# Substitutions in a minibinder against a putative 3-methyladenine DNA glycosylase

The target is a putative 3-methyladenine DNA glycosylase from Acidobacteriota.

Target sequence: MPRSSLAQLAPLPRAFFNRDPRIVGRELLGKVLLRREGRAILAGRIVECEAYLGADDAAAHSAAGKTARNAVLFGPPGYAYVYFIYGNHFCLNVSCLPDGQAGGILFRALEPIAGVERMAANRQLEPSQLRLIASGPGRLAEALAVTRDRDNGKDMVSPKSDLRIVDDGFGAVEVRETPRIGITKSADLPLRYIVAGSPFVSGKRYL

Starting binder sequence: QEDFDGIKLSDERKAGLKEYAEKHPNDPLVKKARKKAKSEEQFLKMLAKVLRDKDDGEYTEEENLERLEKFAR

The predicted pose of the binder on its target:
Amino acid sequence: MPRSSLAQLAPLPRAFFNRDPRIVGRELLGKVLLRREGRAILAGRIVECEAYLGADDAAAHSAAGKTARNAVLFGPPGYAYVYFIYGNHFCLNVSCLPDGQAGGILFRALEPIAGVERMAANRQLEPSQLRLIASGPGRLAEALAVTRDRDNGKDMVSPKSDLRIVDDGFGAVEVRETPRIGITKSADLPLRYIVAGSPFVSGKRYL
Amino acid sequence: QEDFDGIKLSDERKAGLKEYAEKHPNDPLVKKARKKAKSEEQFLKMLAKVLRDKDDGEYTEEENLERLEKFAR
Repeated sequence: MPRSSLAQLAPLPRAFFNRDPRIVGRELLGKVLLRREGRAILAGRIVECEAYLGADDAAAHSAAGKTARNAVLFGPPGYAYVYFIYGNHFCLNVSCLPDGQAGGILFRALEPIAGVERMAANRQLEPSQLRLIASGPGRLAEALAVTRDRDNGKDMVSPKSDLRIVDDGFGAVEVRETPRIGITKSADLPLRYIVAGSPFVSGKRYL
Repeated sequence: QEDFDGIKLSDERKAGLKEYAEKHPNDPLVKKARKKAKSEEQFLKMLAKVLRDKDDGEYTEEENLERLEKFAR
């Protein structure tokens, strides 16, 4: 699909995100996360994400209740929730609104598909270093120029948003479920979803 | 031997790492990096590397503590 055709695709609708995070997370695999930068389009295919279930999930930011930091998760579904983790990098999430829960999806890795030179430049990489561009939550946020000040609370369903998720017709992918990475609470829950066989999944154990 | 000095940190990342370290003084990675670093800049570079690698799943917390412990100088 041409890069200009990606820019013409409507965002996934709010109803897509107004579901159980486990359903949303699995169905996000193979969709395209897109950032408009002026006339440029930066885009990556979602190959890895994690679901966070809210109150029943001790690892979720919302598990202990609503705070100023996590307020986006308690609002409508389809909104970007951006936070700074370990004092080191931004992470991009999208809110989900299962009945009475503040659930969300963390994006963990992308396969770069458009605007690769700009994404590589944002990472201080050469475009040929393709796997290093967005294979990790901090990497993809940097590659797409995502920050808390710019993007936290942004409506990813709005046609006016410069950050959106689109369906380019790629189709179904083979999903594998694993435990989530880097957490100690609820660590056994199989809430990490990856595209089986993708070389763009984060971390050394999928190389 | 790890090369933490090759890591480049923007002023924004340095500030965020300082804030994290101040809010989490008992984090084992913060404590170990502070003990091993010769300067504040080296401390922040070490912390950035091990936190990033932990989040990416490259190294566990215990593996990162070992990486820091083995750092000479």

All structures and binding outcomes here are computed predictions, not measurements.

## 1. E58P

Binder Glu58 sits in a loop and grazes target Gly203 and Lys204. Applied to the starting design, which is the first template, E58P is predicted to disfavor binding. The variant has no reliable bound pose. Proline restricts the backbone and may distort this loop, and the template stays unchanged.

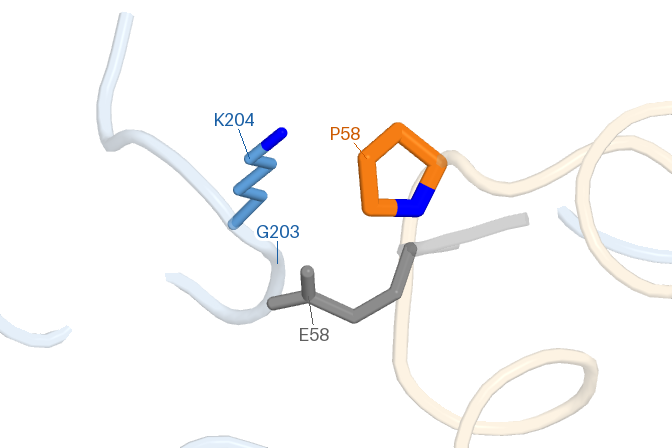
E58P near target Gly203 and Lys204, with the old side chain gray, the new one orange and target residues blue. Dashes in these pictures mark polar contacts in a single prediction; the text goes by what most predictions agree on, which may be fewer bonds.

## 2. R13N+L17F+Y59W

In binder helix 1, Arg13 hydrogen-bonds to target Asn88, including its backbone, and Leu17 rests against target Gly87. Binder loop residue Tyr59 brushes target Lys204. Introducing R13N+L17F+Y59W lowers the predicted affinity, so the template stands. The binder's placement becomes uncertain. Asparagine may be too short to keep arginine's bonds, or phenylalanine too bulky, but the effects cannot be separated.

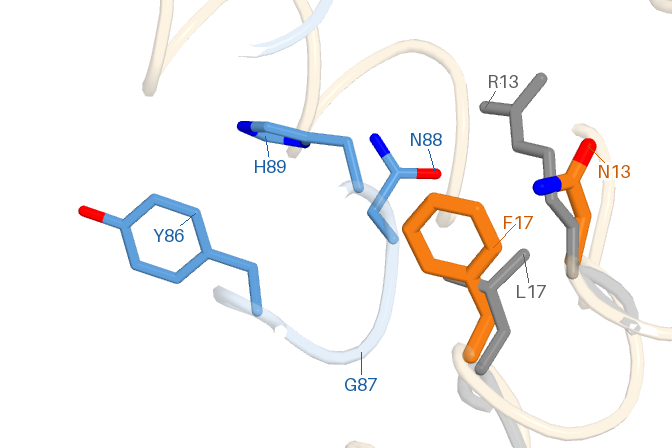
R13N and L17F laid onto the template's pose, beside target Tyr86, Gly87, Asn88 and His89.

## 3. Y20H+R52E+Y59L

Binder Tyr20, in helix 1, lies against target Tyr86, while Tyr59 skims target Lys204. Binder Arg52, in helix 3, contacts target His89 and Gly138 and forms a salt bridge with Glu142, close to the target's positive Arg123. Carrying Y20H+R52E+Y59L, the modelled complex appears about as stable as the template, which is retained.

His20 keeps the contact with target Tyr86 and hydrogen-bonds to its backbone, while Glu52 and Leu59 touch the target only lightly. Relief from charge repulsion at position 52 may offset the lost packing and salt bridge.

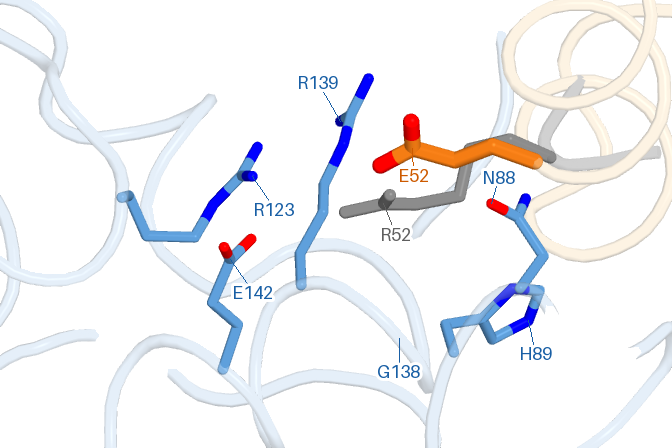
R52E among target Asn88, His89, Arg123, Gly138, Arg139 and Glu142.

## 4. E12D

Glu12, in binder helix 1, has no persistent target contact. As a variant of the template, E12D is predicted to be about equally effective and is not kept. Asp12 also finds no steady partner, which probably explains why shortening the side chain matters little.

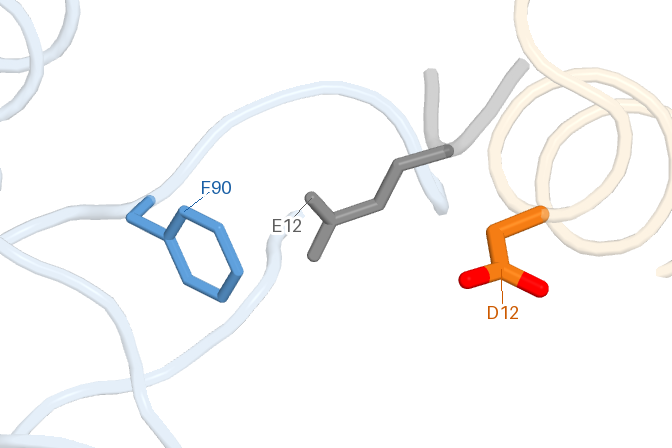
E12D with target Phe90.

## 5. L17Y

Binder Leu17 meets the target loop at Gly87. If the binder is given L17Y, it is expected to bind worse, so leucine stays. No dependable pose emerges. Glycine has no side chain, so this contact is with the target's backbone, where leucine plausibly fits better than a large, rigid ring.

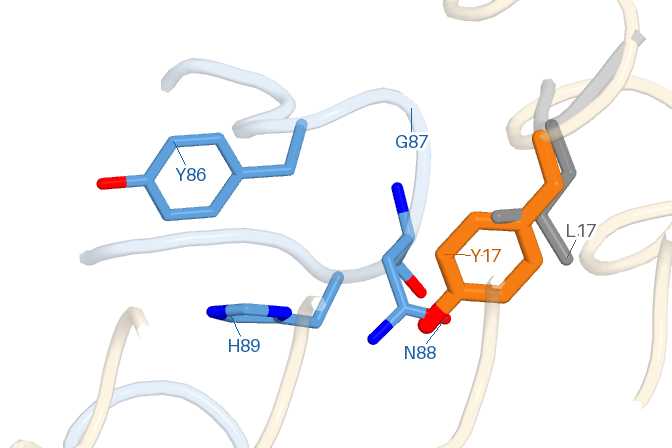
L17Y overlaid on the template's pose, with target Tyr86, Gly87, Asn88 and His89.

## 6. R52M

Binder Arg52 lies against target His89 and Gly138, attracted by target Glu142 but near the like charge of Arg123. With R52M, the direction of predicted binding is sharply upward, and this variant becomes the template.

Met52 keeps the packing against His89 and Gly138 and extends it to target Arg139. Nearby, binder Asp56 gains contact with Arg139 and a backbone hydrogen bond to target Ser202, and binder Glu58 pairs with target Arg131. A flexible, uncharged side chain probably fills this arginine-flanked site without repulsion, which seems worth more than the lost salt bridge.

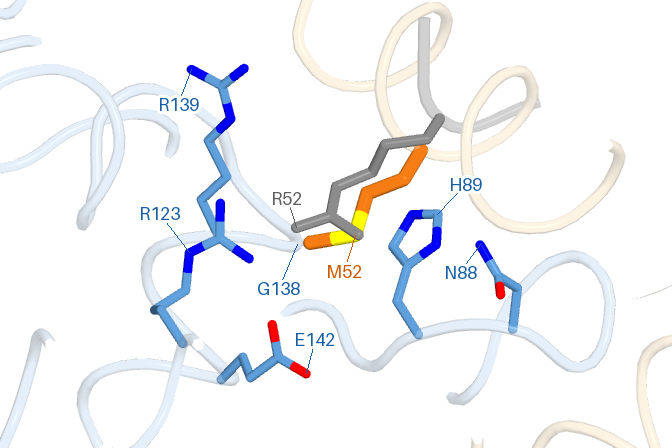
R52M with target His89, Arg123, Gly138, Arg139 and Glu142.

## 7. N26D

Asn26 occupies a binder loop with no lasting target contact. Applied to the template, N26D is roughly neutral for predicted binding and is not carried forward. Asp26 stays off the interface. A salt bridge appears elsewhere, between binder Glu63 and target Lys204, without evident benefit.

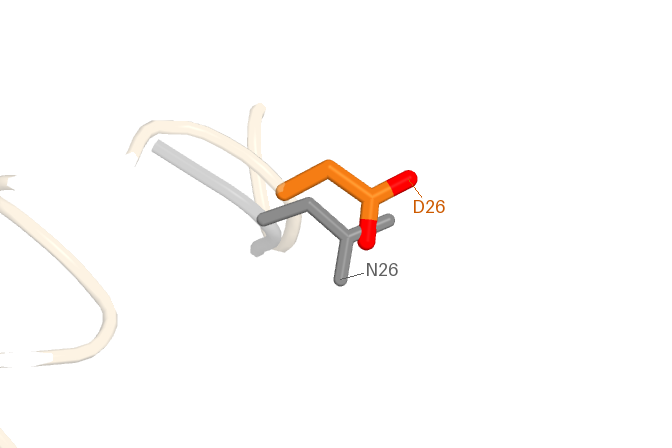
N26D, with no target residue close enough to draw.

## 8. A48N+K54R

In binder helix 3, Ala48 makes a backbone hydrogen bond to target Asn88, and Lys54 lightly touches target Tyr86. Introducing A48N+K54R greatly lowers the computed affinity, and the template is unchanged. The variant cannot be placed reliably. A backbone bond implies a close approach, so position 48 may lack room for asparagine, although K54R could also contribute.

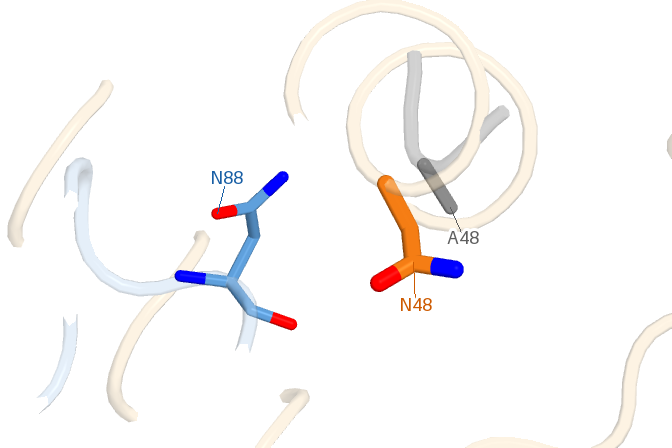
A48N beside target Asn88.

## 9. E12D+M52Y

In the current template, binder Glu12 rests on target Phe84, and Met52 on target His89, Gly138 and Arg139. Carrying E12D+M52Y, the modelled complex appears far less stable, and both substitutions are dropped.

Tyr52 retains the packing and adds hydrogen bonds to target Glu142 and the backbones of Gly138 and Arg139. Asp12 only grazes target Phe84 and Gly87, while binder Glu58 trades its bridge to target Arg131 for contact with Lys204. These contacts do not readily explain so large a loss. E12D was neutral on the earlier template, which casts suspicion on the bulky tyrosine, but Glu12 then had no packing to lose.

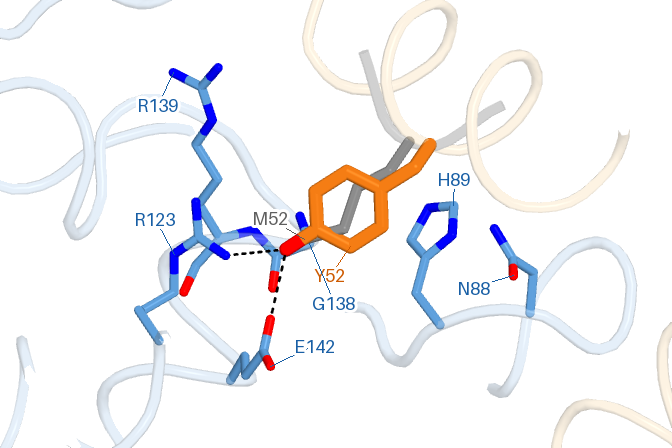
M52Y with target His89, Arg123, Gly138, Arg139 and Glu142.

## 10. E12I+A48V+G57V

Binder Glu12 contacts target Phe84, and Ala48 bonds through its backbone to target Asn88. Binder loop residue Gly57 skirts target Arg108, Ile181, Gly203 and Lys204. The E12I+A48V+G57V variant is predicted to be a much weaker binder and is set aside. Its pose is unresolved. Branched valines may crowd the target or strain the backbone where small residues sat, though no substitution is isolated here.

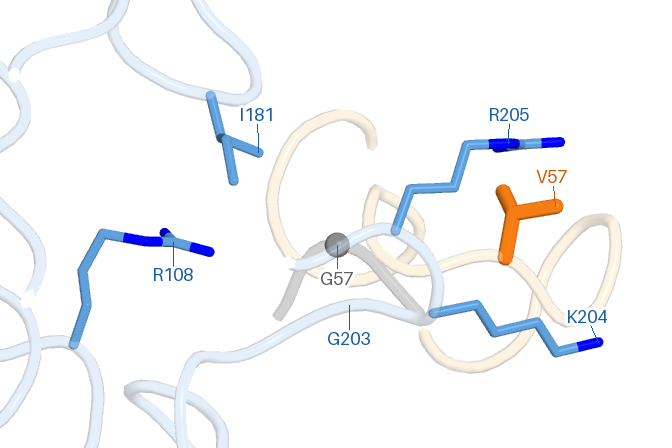
G57V laid onto the template's pose, near target Arg108, Ile181, Gly203, Lys204 and Arg205.

## 11. E12I

Binder Glu12, which leans on target Phe84, now changes alone. Given E12I, the binder is expected to bind much as before, and the template stays. Ile12 also leans on Phe84, so a more hydrophobic side chain seems to add little. This points to A48V, G57V or their combination as the likely source of the loss in variant 10.

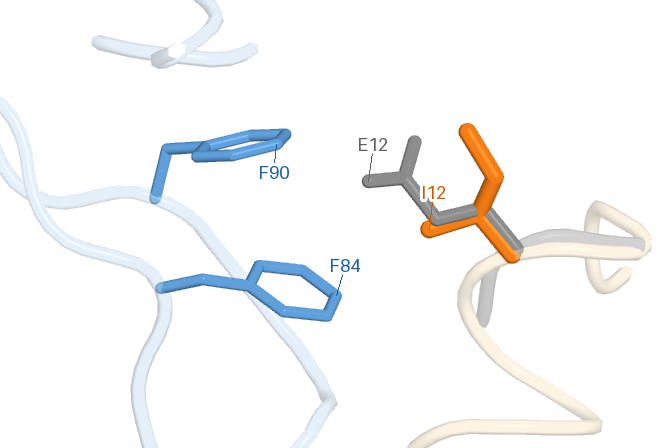
E12I beside target Phe84 and Phe90.

## 12. G16S+L17A+L51M

Binder Gly16, in helix 1, brushes target Tyr86 and Gly87. Its neighbor Leu17 shares a backbone-to-backbone hydrogen bond with target Gly87 and contacts Asn88, while binder Leu51, in helix 3, rests on Tyr86. With G16S+L17A+L51M, predicted binding moves steeply downward, so the template holds. No convincing pose is found. All three positions face the same short target segment, and the substitutions may jointly spoil a close fit.

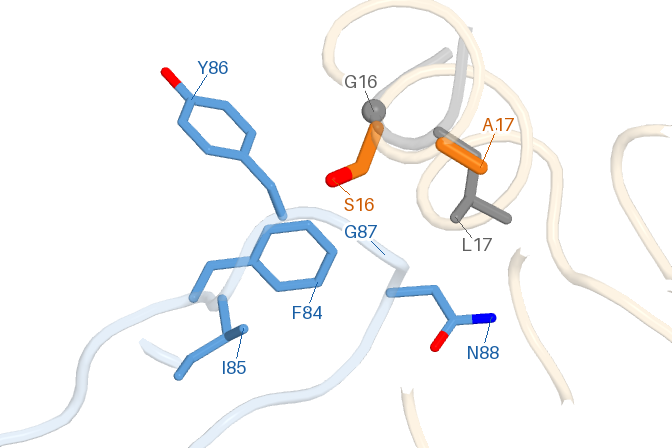
G16S and L17A along the target segment from Phe84 to Asn88.

## 13. E58Q

Binder Glu58 forms salt bridges with target Arg131 and Arg139. Applied to the template, E58Q is computed to be about binding-neutral and is not adopted. Gln58 makes only glancing contact with target Arg139, Gly203 and Lys204. The bridges apparently contribute little, perhaps because water competes for these charges.

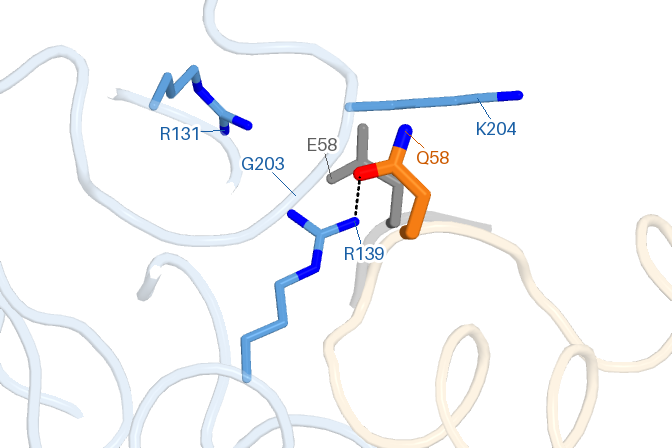
E58Q with target Arg131, Arg139, Gly203 and Lys204.

## 14. E12R

Binder Glu12 has target Phe84 as its packing partner. Introducing E12R raises the predicted affinity, and the variant becomes the template. Arg12 lies against both Phe84 and Phe90 of the target. Its length and flat, positive tip suit aromatic rings, which may explain a gain that neither aspartate nor isoleucine provides.

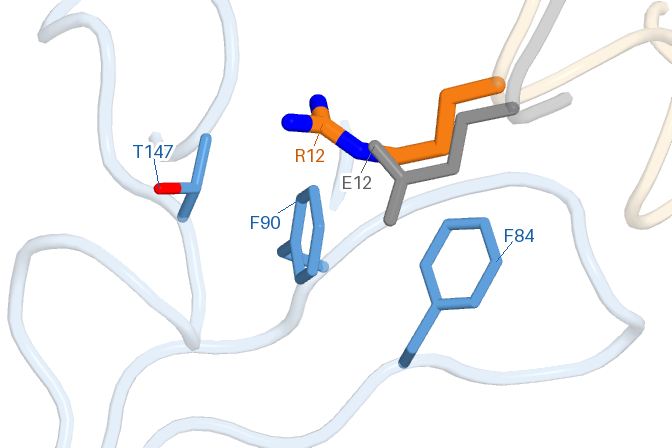
E12R with target Phe84, Phe90 and Thr147.

## 15. K8Q+P25K+E58S

All three positions are in binder loops. Lys8 makes a backbone hydrogen bond to target Gln124, Pro25 has no steady target partner, and Glu58 pairs with target Arg131. Carrying K8Q+P25K+E58S, the modelled complex appears more stable, and all three substitutions enter the template.

Gln8 keeps the backbone bond, Lys25 remains free of the target, and Ser58 loses the bridge and only skims target Arg139, Gly203 and Lys204. The contacts neither explain the gain nor single out a substitution.

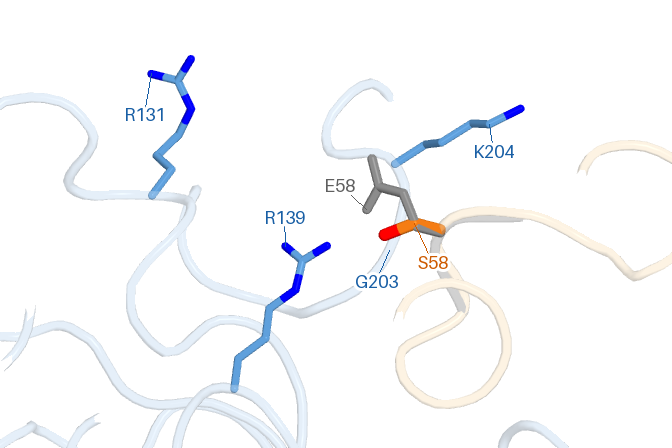
E58S near target Arg131, Arg139, Gly203 and Lys204.

## 16. R13Q+L17A

Binder Arg13 packs against and hydrogen-bonds to target Asn88, and forms a salt bridge with target Glu142. Binder Leu17 covers target Gly87 and Asn88, bonding backbone to backbone with Gly87. As a variant of the template, R13Q+L17A is predicted to be a far weaker binder and is discarded. It has no well-defined pose. Glutamine lacks the charge for the bridge and alanine offers little packing surface, so either could loosen helix 1 from the target.

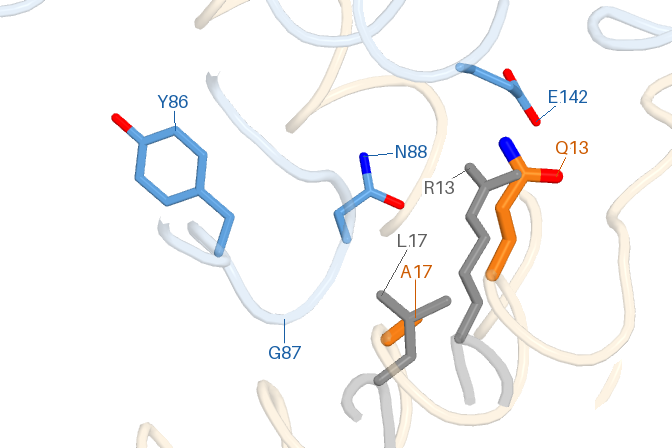
R13Q and L17A with target Tyr86, Gly87, Asn88 and Glu142.

## 17. Q8R+R13E+A48V

Binder Gln8 and Ala48 make backbone hydrogen bonds to target Gln124 and Asn88, respectively, while binder Arg13 engages target Asn88 and Glu142. If given Q8R+R13E+A48V, the binder is expected to bind far worse, so the template is retained. The bound arrangement is uncertain. Glu13 could repel target Glu142 and Val48 could crowd Asn88, but their shares of the loss are unknown.

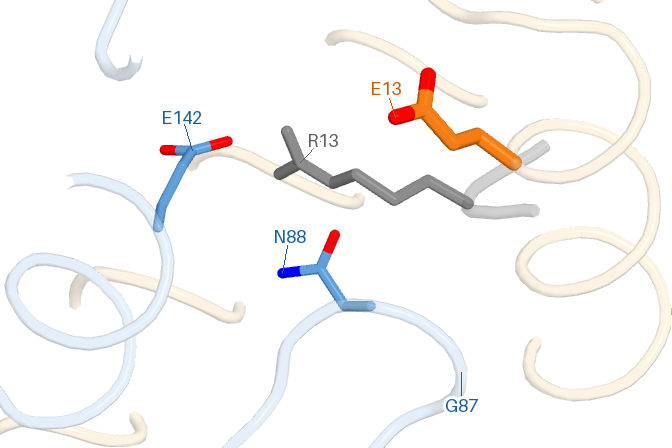
R13E overlaid on the template's pose, near target Gly87, Asn88 and Glu142.

## 18. K32L+K54F

Lys32, in binder helix 2, has no sustained target contact, and binder Lys54 just reaches target Tyr86. With K32L+K54F, the direction of predicted binding is upward, and both substitutions are kept. Phe54 now packs against Tyr86, while Leu32 stays off the interface. Contact between the aromatic rings is a plausible cause, though Leu32 might help through the binder's own fold.

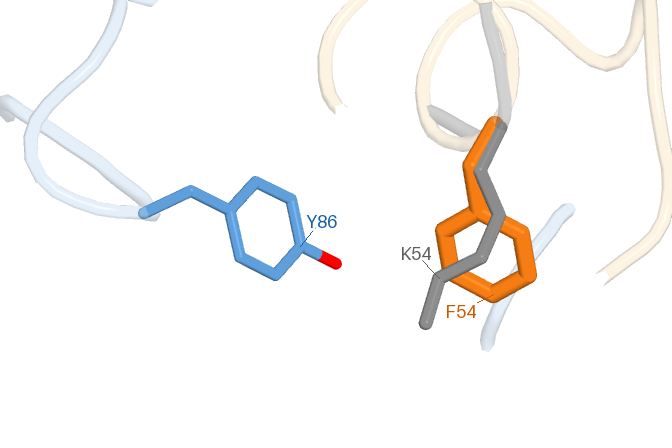
K54F beside target Tyr86.

## The best design and what the predictions favor

Variant 18 is the best design overall and is predicted to bind far better than the start. It carries K8Q+E12R+P25K+K32L+R52M+K54F+E58S.

Final binder sequence: QEDFDGIQLSDRRKAGLKEYAEKHKNDPLVKLARKKAKSEEQFLKMLAKVLMDFDDGSYTEEENLERLEKFAR

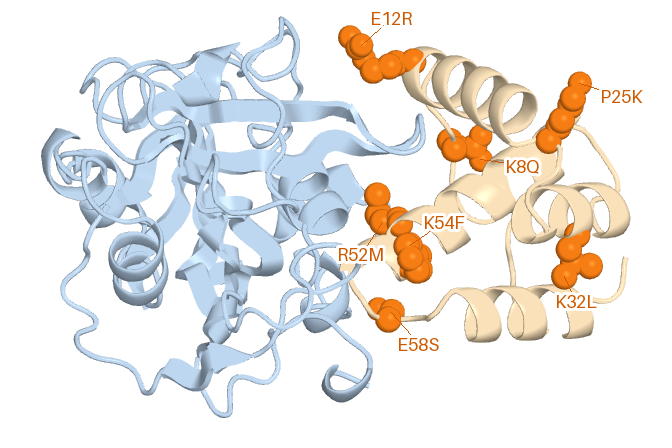
The final complex, with the target pale blue, the binder pale orange and side chains that differ from the start as orange spheres.

The predictions favor a binder that closely surrounds the target segment from Phe84 to Phe90. In helix 1, they favor arginine at 12, which spans both target phenylalanines and, in the final model, pairs with target Asp149. They also favor keeping Arg13 for target Asn88 and Glu142, and Leu17 against target Gly87. Target Tyr86 is met by aromatic or hydrophobic side chains: binder Tyr20, Leu51 and Phe54.

In helix 3, the clearest preference is for flexible, uncharged methionine at 52, against target His89, Gly138 and Arg139. Acidic binder residues complete the modelled interface, although none of these four was varied: Asp53 and Asp56 pair with target Arg139, Asp55 hydrogen-bonds to target His89, and Glu63 in helix 4 pairs with target Lys204. The charge at binder position 58 appears dispensable.

The predictions disfavor tyrosine at binder position 17 and proline at 58, each tested alone. Combined substitutions argue less directly against replacing Arg13, shrinking Leu17, placing tyrosine at 52, or enlarging Gly16, Ala48 and Gly57, the small binder residues that lie close to the target.